A tyrosine sits on a helix of the target, an OmpA family protein from Betaproteobacteria, in a site it shares with several arginines and some nonpolar loop residues.

The target's sequence is: MRRLPCPLAATIMLAWTHSVFAQQAAAPGAAVQPVVVHATAHFEFDRTTVLPVDQQSLLAEVATLKDVTRRTVSAGGYADSVGSAAYNQRLSARRAHAVRAFLLGKGLDPHMVQAQGKGSVDPVADNATADGRAQNRRTELTFSGVRTVTAVR

The starting design is a 69-residue minibinder: QFFSKNDPDKEDQRVKFFNQVLKGLLGSPAAAALLAAAAPDEDPDDPDADPTEEGRLHRVLARLFFRDQ

Predicted starting complex, target first:
Amino acid sequence: MRRLPCPLAATIMLAWTHSVFAQQAAAPGAAVQPVVVHATAHFEFDRTTVLPVDQQSLLAEVATLKDVTRRTVSAGGYADSVGSAAYNQRLSARRAHAVRAFLLGKGLDPHMVQAQGKGSVDPVADNATADGRAQNRRTELTFSGVRTVTAVR
Amino acid sequence: QFFSKNDPDKEDQRVKFFNQVLKGLLGSPAAAALLAAAAPDEDPDDPDADPTEEGRLHRVLARLFFRDQ
């Protein structure tokens, strides 16, 4: 499959090739680009509530992805070092599931959103400080999918 | 002299102390006595509050060790 030979018309032709060109199935000159976006929600000590500022930030991120298909979301919950490993495993799982529940309540497909607690491993800041612990109390999200881009000469 | 929450040596010792005290209390009669003597939770209907003995101890001890967090 080849792009149209006209250098200027290739932009317009590729745009309607998805539906019209005798050039074949769904955009033979189109490419898909992988999309990966990261976001983080933070939590108060011993809490699993998704803060309003994080609710707004997550919805803003989702809004930027409305042209992305095959979307998946991975939510990994984390705790700081205060408490037992078993307690922090449960707390981090609840944090991940709280973010998932929030996204499902906003209309995301349940099969596209996975949540997992990670406990207190993989700190992103120093657990010896209060500010570092606040940074470690988090759910990390990875939004993945593909965006169709038009190849232009 | 007061302790700074940004002094890493003192904060690290505080976290270690908290974890050691919690480990020693879990499943002991002293835990039940501490929970009976402690002030009740500020929000008893909070769905985020872990209802286990460890969750209750965690909240009580946090008020003692991490009052401003």
């Amino acid at each position: 499959m080849r792009r149209l030979p006209c250098p200027l018309a290739a932009t317009i032709m590729l745009a309607w090739t998805h539906s019209v060109f005798a050039q074949q199935a769904a955009a033979p000159g189109a490419a898909v680009q992988p999309v990966v976006v990261h976001a983080t929600a933070h939590f108060e000590f011993d809490r699993t509530t998704v803060l309003p500022v994080d609710q707004q930030s997550l919805l803003a991120e989702v809004a930027t992805l409305k042209d992305v298909t095959r979307r998946t979301v991975s939510a990994g919950g984390y705790a700081d070092s205060v408490g037992s490993a078993a307690y922090n495993q449960r707390l981090s799982a609840r944090r991940a599931h709280a973010v998932r529940a929030f996204l499902l309540g906003k209309g995301l497909d349940p099969h596209m959103v996975q949540a997992q607690g990670k406990g207190s491993v993989d700190p992103v800041a120093d657990n010896a400080t209060a500010d570092g612990r606040a940074q470690n109390r988090r759910t990390e999200l990875t939004f993945s999918g593909v965006r169709t881009v038009t190849a232009v000469r | 002299q007061f302790f700074s929450k940004n002094d890493p040596d003192k904060e690290d010792q505080r976290v270690k102390f908290f974890n050691q005290v919690l480990k020693g209390l879990l499943g002991s009669p002293a835990a039940a006595a501490l929970l009976a003597a402690a002030a009740p939770d500020e929000d008893p209907d909070d769905p985020d509050a872990d209802p286990t003995e460890e969750g209750r101890l965690h909240r009580v001890l946090a008020r003692l060790f991490f009052r401003d967090q």

All structures and outcomes here are computed predictions, and real binding may differ. Each variant is made from, and compared with, the best design so far, called the template.

What happens with E11D and D48R, when the binder's Glu11 pairs with target Arg133 and its loop residue Asp48 engages target Arg47, Thr48 and Thr49? The variant underperforms in silico. Asp11 keeps the salt bridge, but Arg48 loses those partners, perhaps repelled by Arg47. Neither change is tested alone.

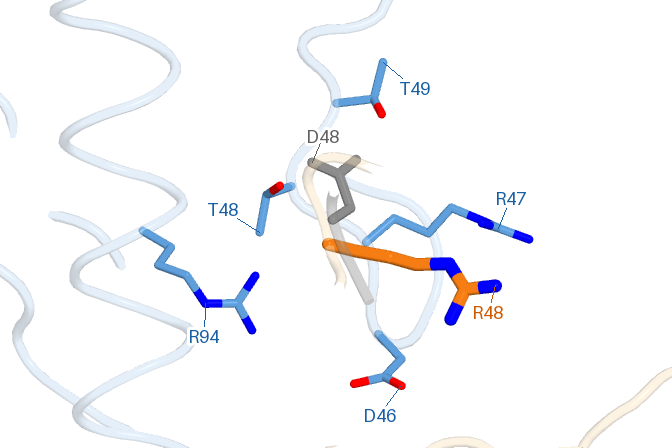
D48R is shown with the old side chain gray, the new one orange, and target residues, including Arg47 and Thr48, blue. Only one of the repeated predictions is pictured each time, with dashes for its possible hydrogen bonds; the text follows the consensus of the predictions, so the two can differ.

Does R67P matter, in a binder loop with no lasting target contact? It is predicted to be beneficial and enters the template. Pro67 makes no steady contact either, so contacts do not explain the gain.

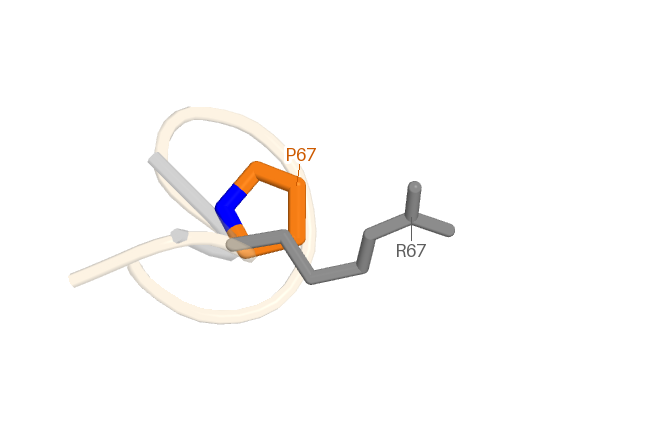
R67P is shown, with no target residue near enough to draw.

What about D46E, lengthening a binder loop residue that pairs with target Arg47? The change is predicted to be neutral and is not kept. Glu46 adds hydrogen bonds to target Thr48 and Thr49, but binder Asp48 gives up contacts there, suggesting an even trade.

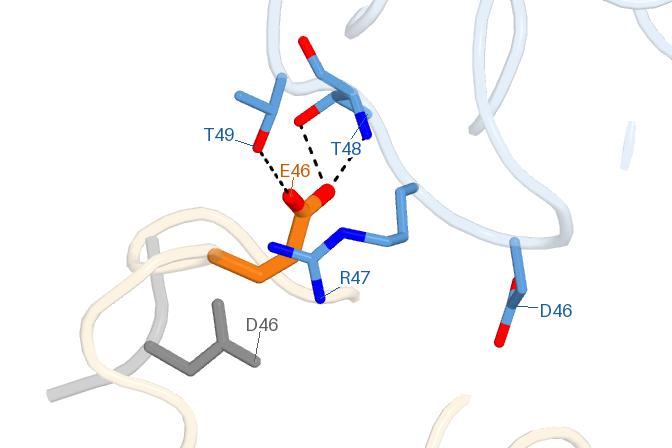
D46E is shown near target Arg47, Thr48 and Thr49, with the old binder overlaid on the new pose.

How do D12M and F18L fare in the first helix, where Asp12 rests on target Ala128 and Phe18 on target Val82? Together they are predicted to weaken binding. Both new side chains keep the same partners, leaving the cause unclear, though leucine may cover Val82 less fully.

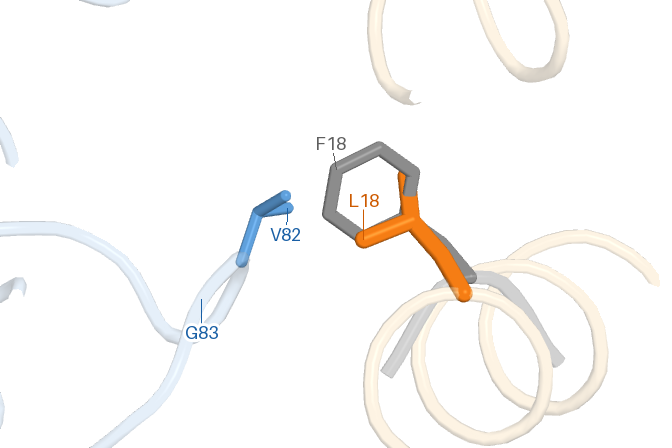
F18L is shown beside target Val82 and Gly83.

What follows from V15Q, where the binder's valine lies against target Ser81, Val82 and Arg133? The variant is far less likely to bind, by the model. Gln15 hydrogen-bonds to Ser81 and touches target Asn127 but leaves Val82 and Arg133. A compact nonpolar group probably suits this spot better.

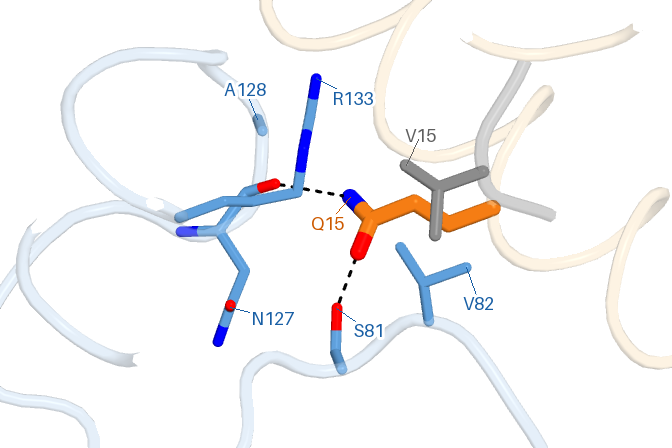
V15Q is shown among target Ser81, Val82, Asn127 and Arg133.

What if D46E comes with D48Y, altering both binder aspartates that pair with target Arg47? This is predicted to destabilize the complex. Tyr48 contacts only target Arg94, while Glu46 engages target Arg47, Thr48 and Thr49. Since D46E alone appears neutral, replacing Asp48 is the likely cost.

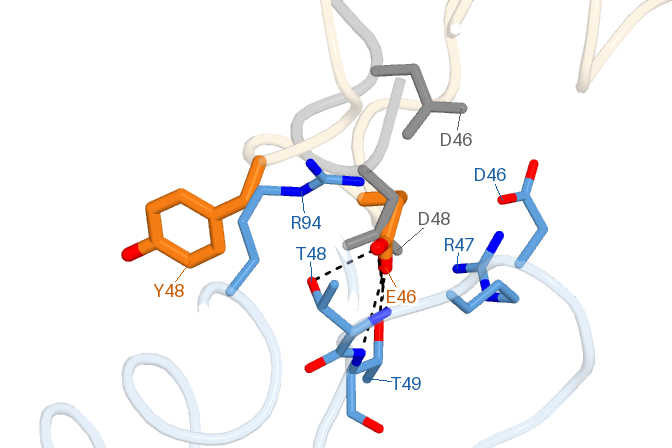
D48Y and D46E are shown near target Arg47, Thr48, Thr49 and Arg94.

What do E11Y and E54M do, given that Glu11 pairs with target Arg133 and Glu54, in the third helix, contacts target Ser84 and Tyr87? They are predicted to be strongly deleterious. Tyr11 turns to target Ser81, Asn127 and Ala128, and Met54 keeps only Tyr87. The lost salt bridge and Ser84 hydrogen bonds may both contribute.

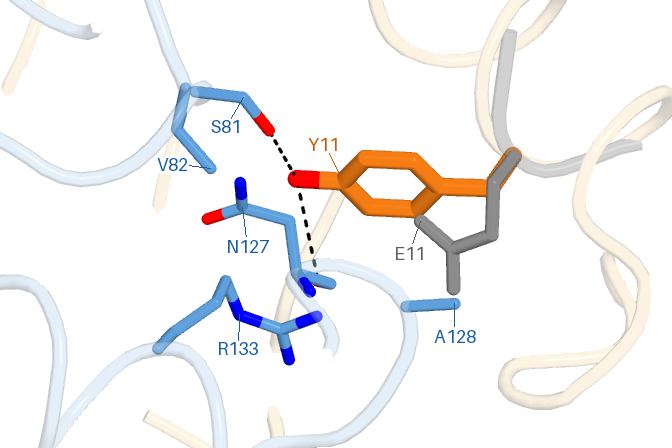
E11Y is shown near target Ser81, Asn127 and Arg133, with the old binder superimposed on the new pose.

What comes of D12R and P40A, where Asp12 touches target Ala128 and Pro40, in the second helix, has no steady partner? The variant outperforms in silico and becomes the template. Arg12 still touches Ala128 and Ala40 gains no contact, so neither the reason nor the responsible change is evident.

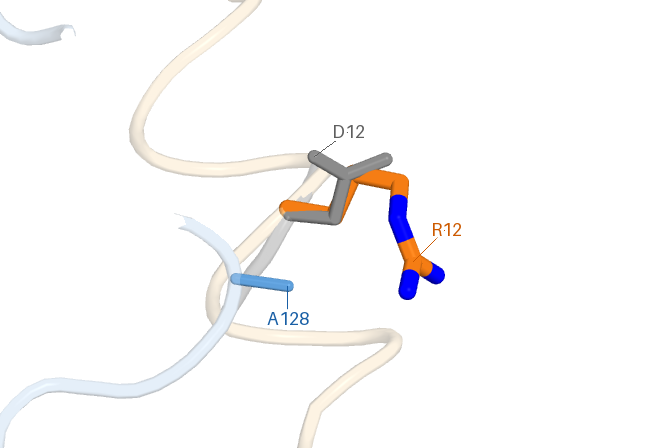
D12R is shown next to target Ala128.

How about D50Y with G55V, when loop residue Asp50 meets target Tyr87 and Arg90, and Gly55 only grazes Tyr87? The pair is predicted to weaken binding greatly. Val55 settles against Tyr87, but Tyr50 has no stable partner, and binder Arg59 comes near target Arg47. A lost salt bridge and added repulsion could both matter.

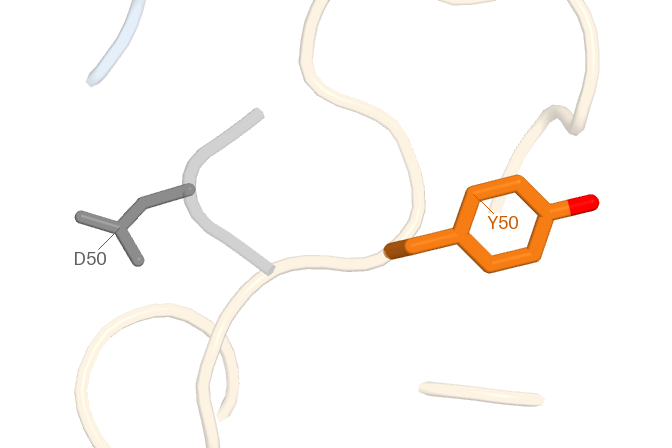
D50Y is shown with the old binder overlaid on the new pose and no target residue within drawing range.

What does E11L alone do to a position that touches target Ala128 and pairs with target Arg133? It is predicted to destabilize the complex severely. Leu11 retains Ala128 but cannot form the salt bridge, which suggests that the charge matters.

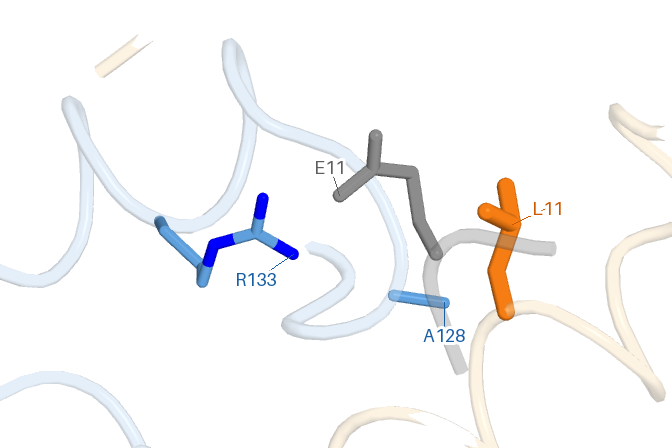
E11L is shown with target Ala128 and Arg133.

And D50I, replacing the aspartate that rests on target Tyr87 and pairs with target Arg90? The variant is less likely to bind, by the model. Ile50 leans on target Arg94 instead, and binder Asp48 loses its backbone hydrogen bond to that arginine. Nonpolar contact seems a poor substitute for charge pairing here.

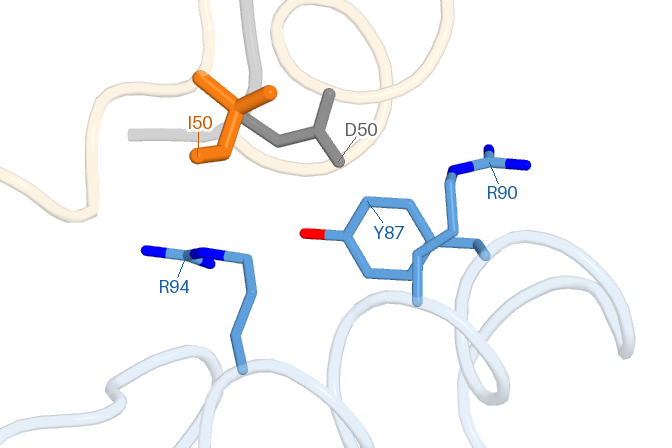
D50I is shown with target Tyr87, Arg90 and Arg94.

What is the effect of E54L, where the glutamate now contacts target Ser84, Tyr87 and Arg90? It underperforms by a wide margin in silico. Leu54 still lies against Tyr87, so the likely losses are the hydrogen bond to Ser84 and the salt bridge to Arg90.

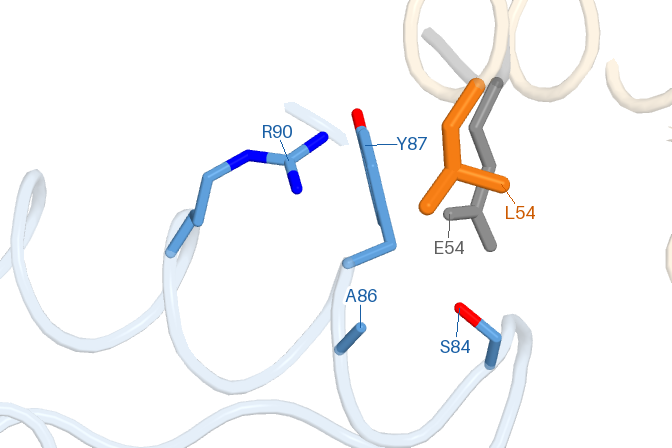
E54L is shown beside target Ser84, Tyr87 and Arg90.

How does H58F fare in the third helix, where histidine touches target Phe45 and Tyr87 and hydrogen-bonds to target Asp46? It is predicted to strengthen binding and joins the template. Phe58 gives up the hydrogen bond but keeps those neighbors and adds target Val82 and Gly83. The larger ring probably fills this mostly nonpolar patch better.

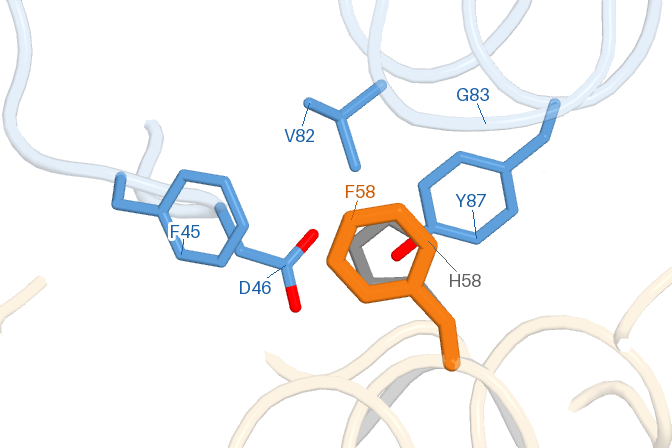
H58F is shown among target Phe45, Asp46, Val82, Gly83 and Tyr87.

What happens with D50N, now that binder Asp50 lies on target Tyr87 and pairs with both Arg90 and Arg94 of the target? The change is predicted to be highly deleterious. Asn50 keeps only a hydrogen bond to Tyr87. Because the amide is nearly the same size as the acid, the result points to charge.

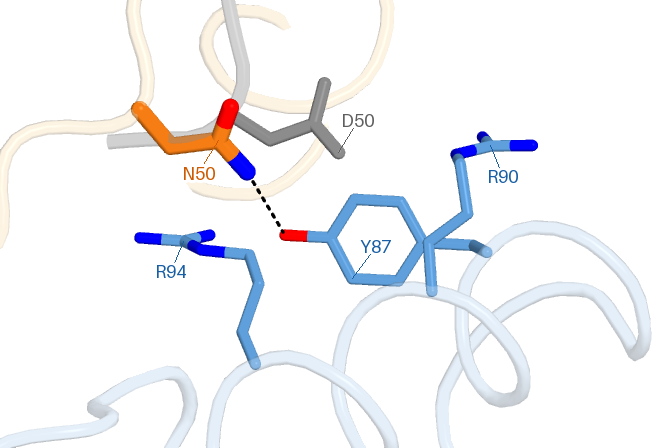
D50N is shown near target Tyr87, Arg90 and Arg94.

What about E11I, which puts a branched side chain where glutamate meets target Ala128 and Arg133? The variant is much less likely to bind, by the model. Like leucine, Ile11 touches only Ala128, again implicating the missing salt bridge.

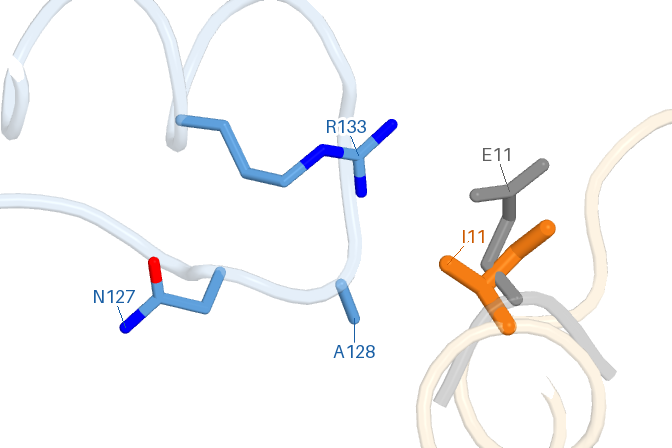
E11I is shown with target Asn127, Ala128 and Arg133.

How does E11Y behave alone, in place of that same partner of target Ala128 and Arg133? It is predicted to weaken binding sharply. Tyr11 lies against Arg133 and hydrogen-bonds to it, but an uncharged contact apparently cannot replace the ion pair.

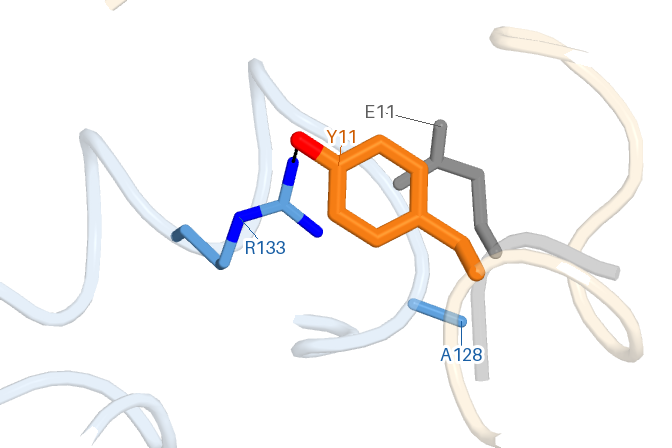
E11Y is shown beside target Ala128 and Arg133.

What results from F58R and F66Y, when both binder rings touch target Phe45 and Val82? The pair is predicted to destabilize the complex markedly. Arg58 gains a salt bridge to target Asp46, but Tyr66 merely brushes target Arg133, and binder Val15 loses target Ser81 and Val82. Disrupted nonpolar packing is a plausible cause, though the two changes cannot be separated.

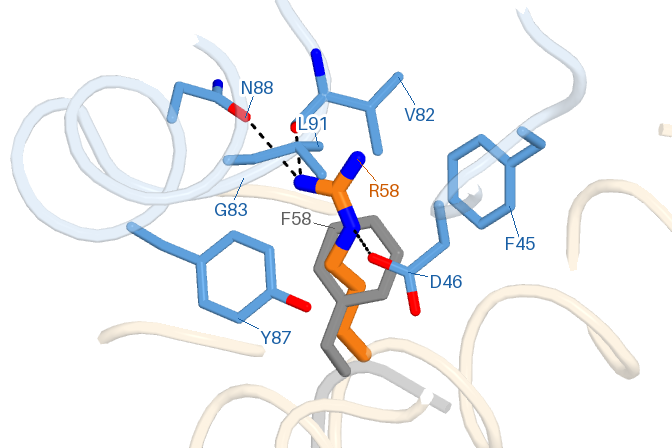
F58R is shown among target Phe45, Asp46, Val82 and Tyr87.

Does T52S make a difference, at a binder loop residue that hydrogen-bonds to target Arg90? It performs about equally in silico, and the template keeps threonine. Ser52 only skims Arg90, suggesting that this hydrogen bond contributes little.

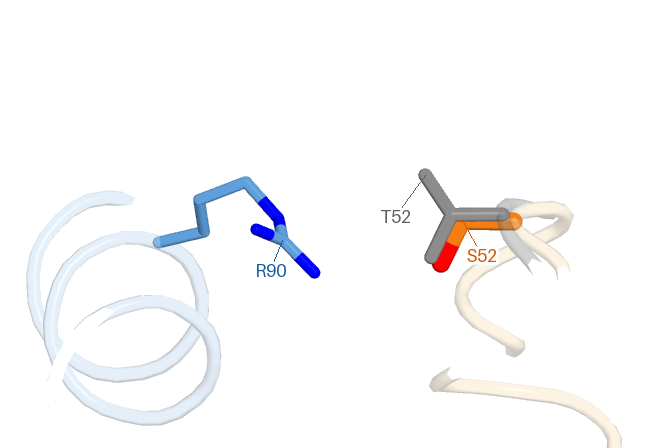
T52S is shown next to target Arg90.

The best design carries D12R, P40A, H58F and R67P, and it far outperforms the starting design in silico, with a confidently predicted interface: QFFSKNDPDKERQRVKFFNQVLKGLLGSPAAAALLAAAAADEDPDDPDADPTEEGRLFRVLARLFFPDQ

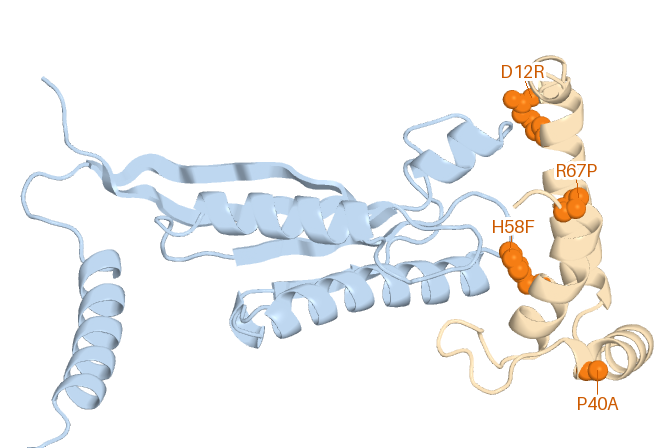
The final complex is shown with the target pale blue, the binder pale orange, and side chains that differ from the start as orange spheres.

The predictions favor a binder that meets this target's arginines with acidic side chains. Binder Glu11 pairs with target Arg133, Asp50 with target Arg90 and Arg94, and Glu54 with target Arg90 while hydrogen-bonding to target Ser84. Binder Asp46 and Asp48 share target Arg47, and Asp48 also bonds to the adjacent threonines. In the final model, binder Arg12 pairs with target Asp126, although its separate contribution is unknown.

Alongside these charges, the predictions favor nonpolar cover for target Phe45, Val82 and Tyr87, supplied by binder Phe58 together with Val15, Phe18 and Phe66. They tolerate conservative swaps at binder positions 46 and 52. They argue against removing the acid at 11, 50, 54 and probably 48, and against introducing polar groups into the nonpolar patch, even when those groups make new hydrogen bonds.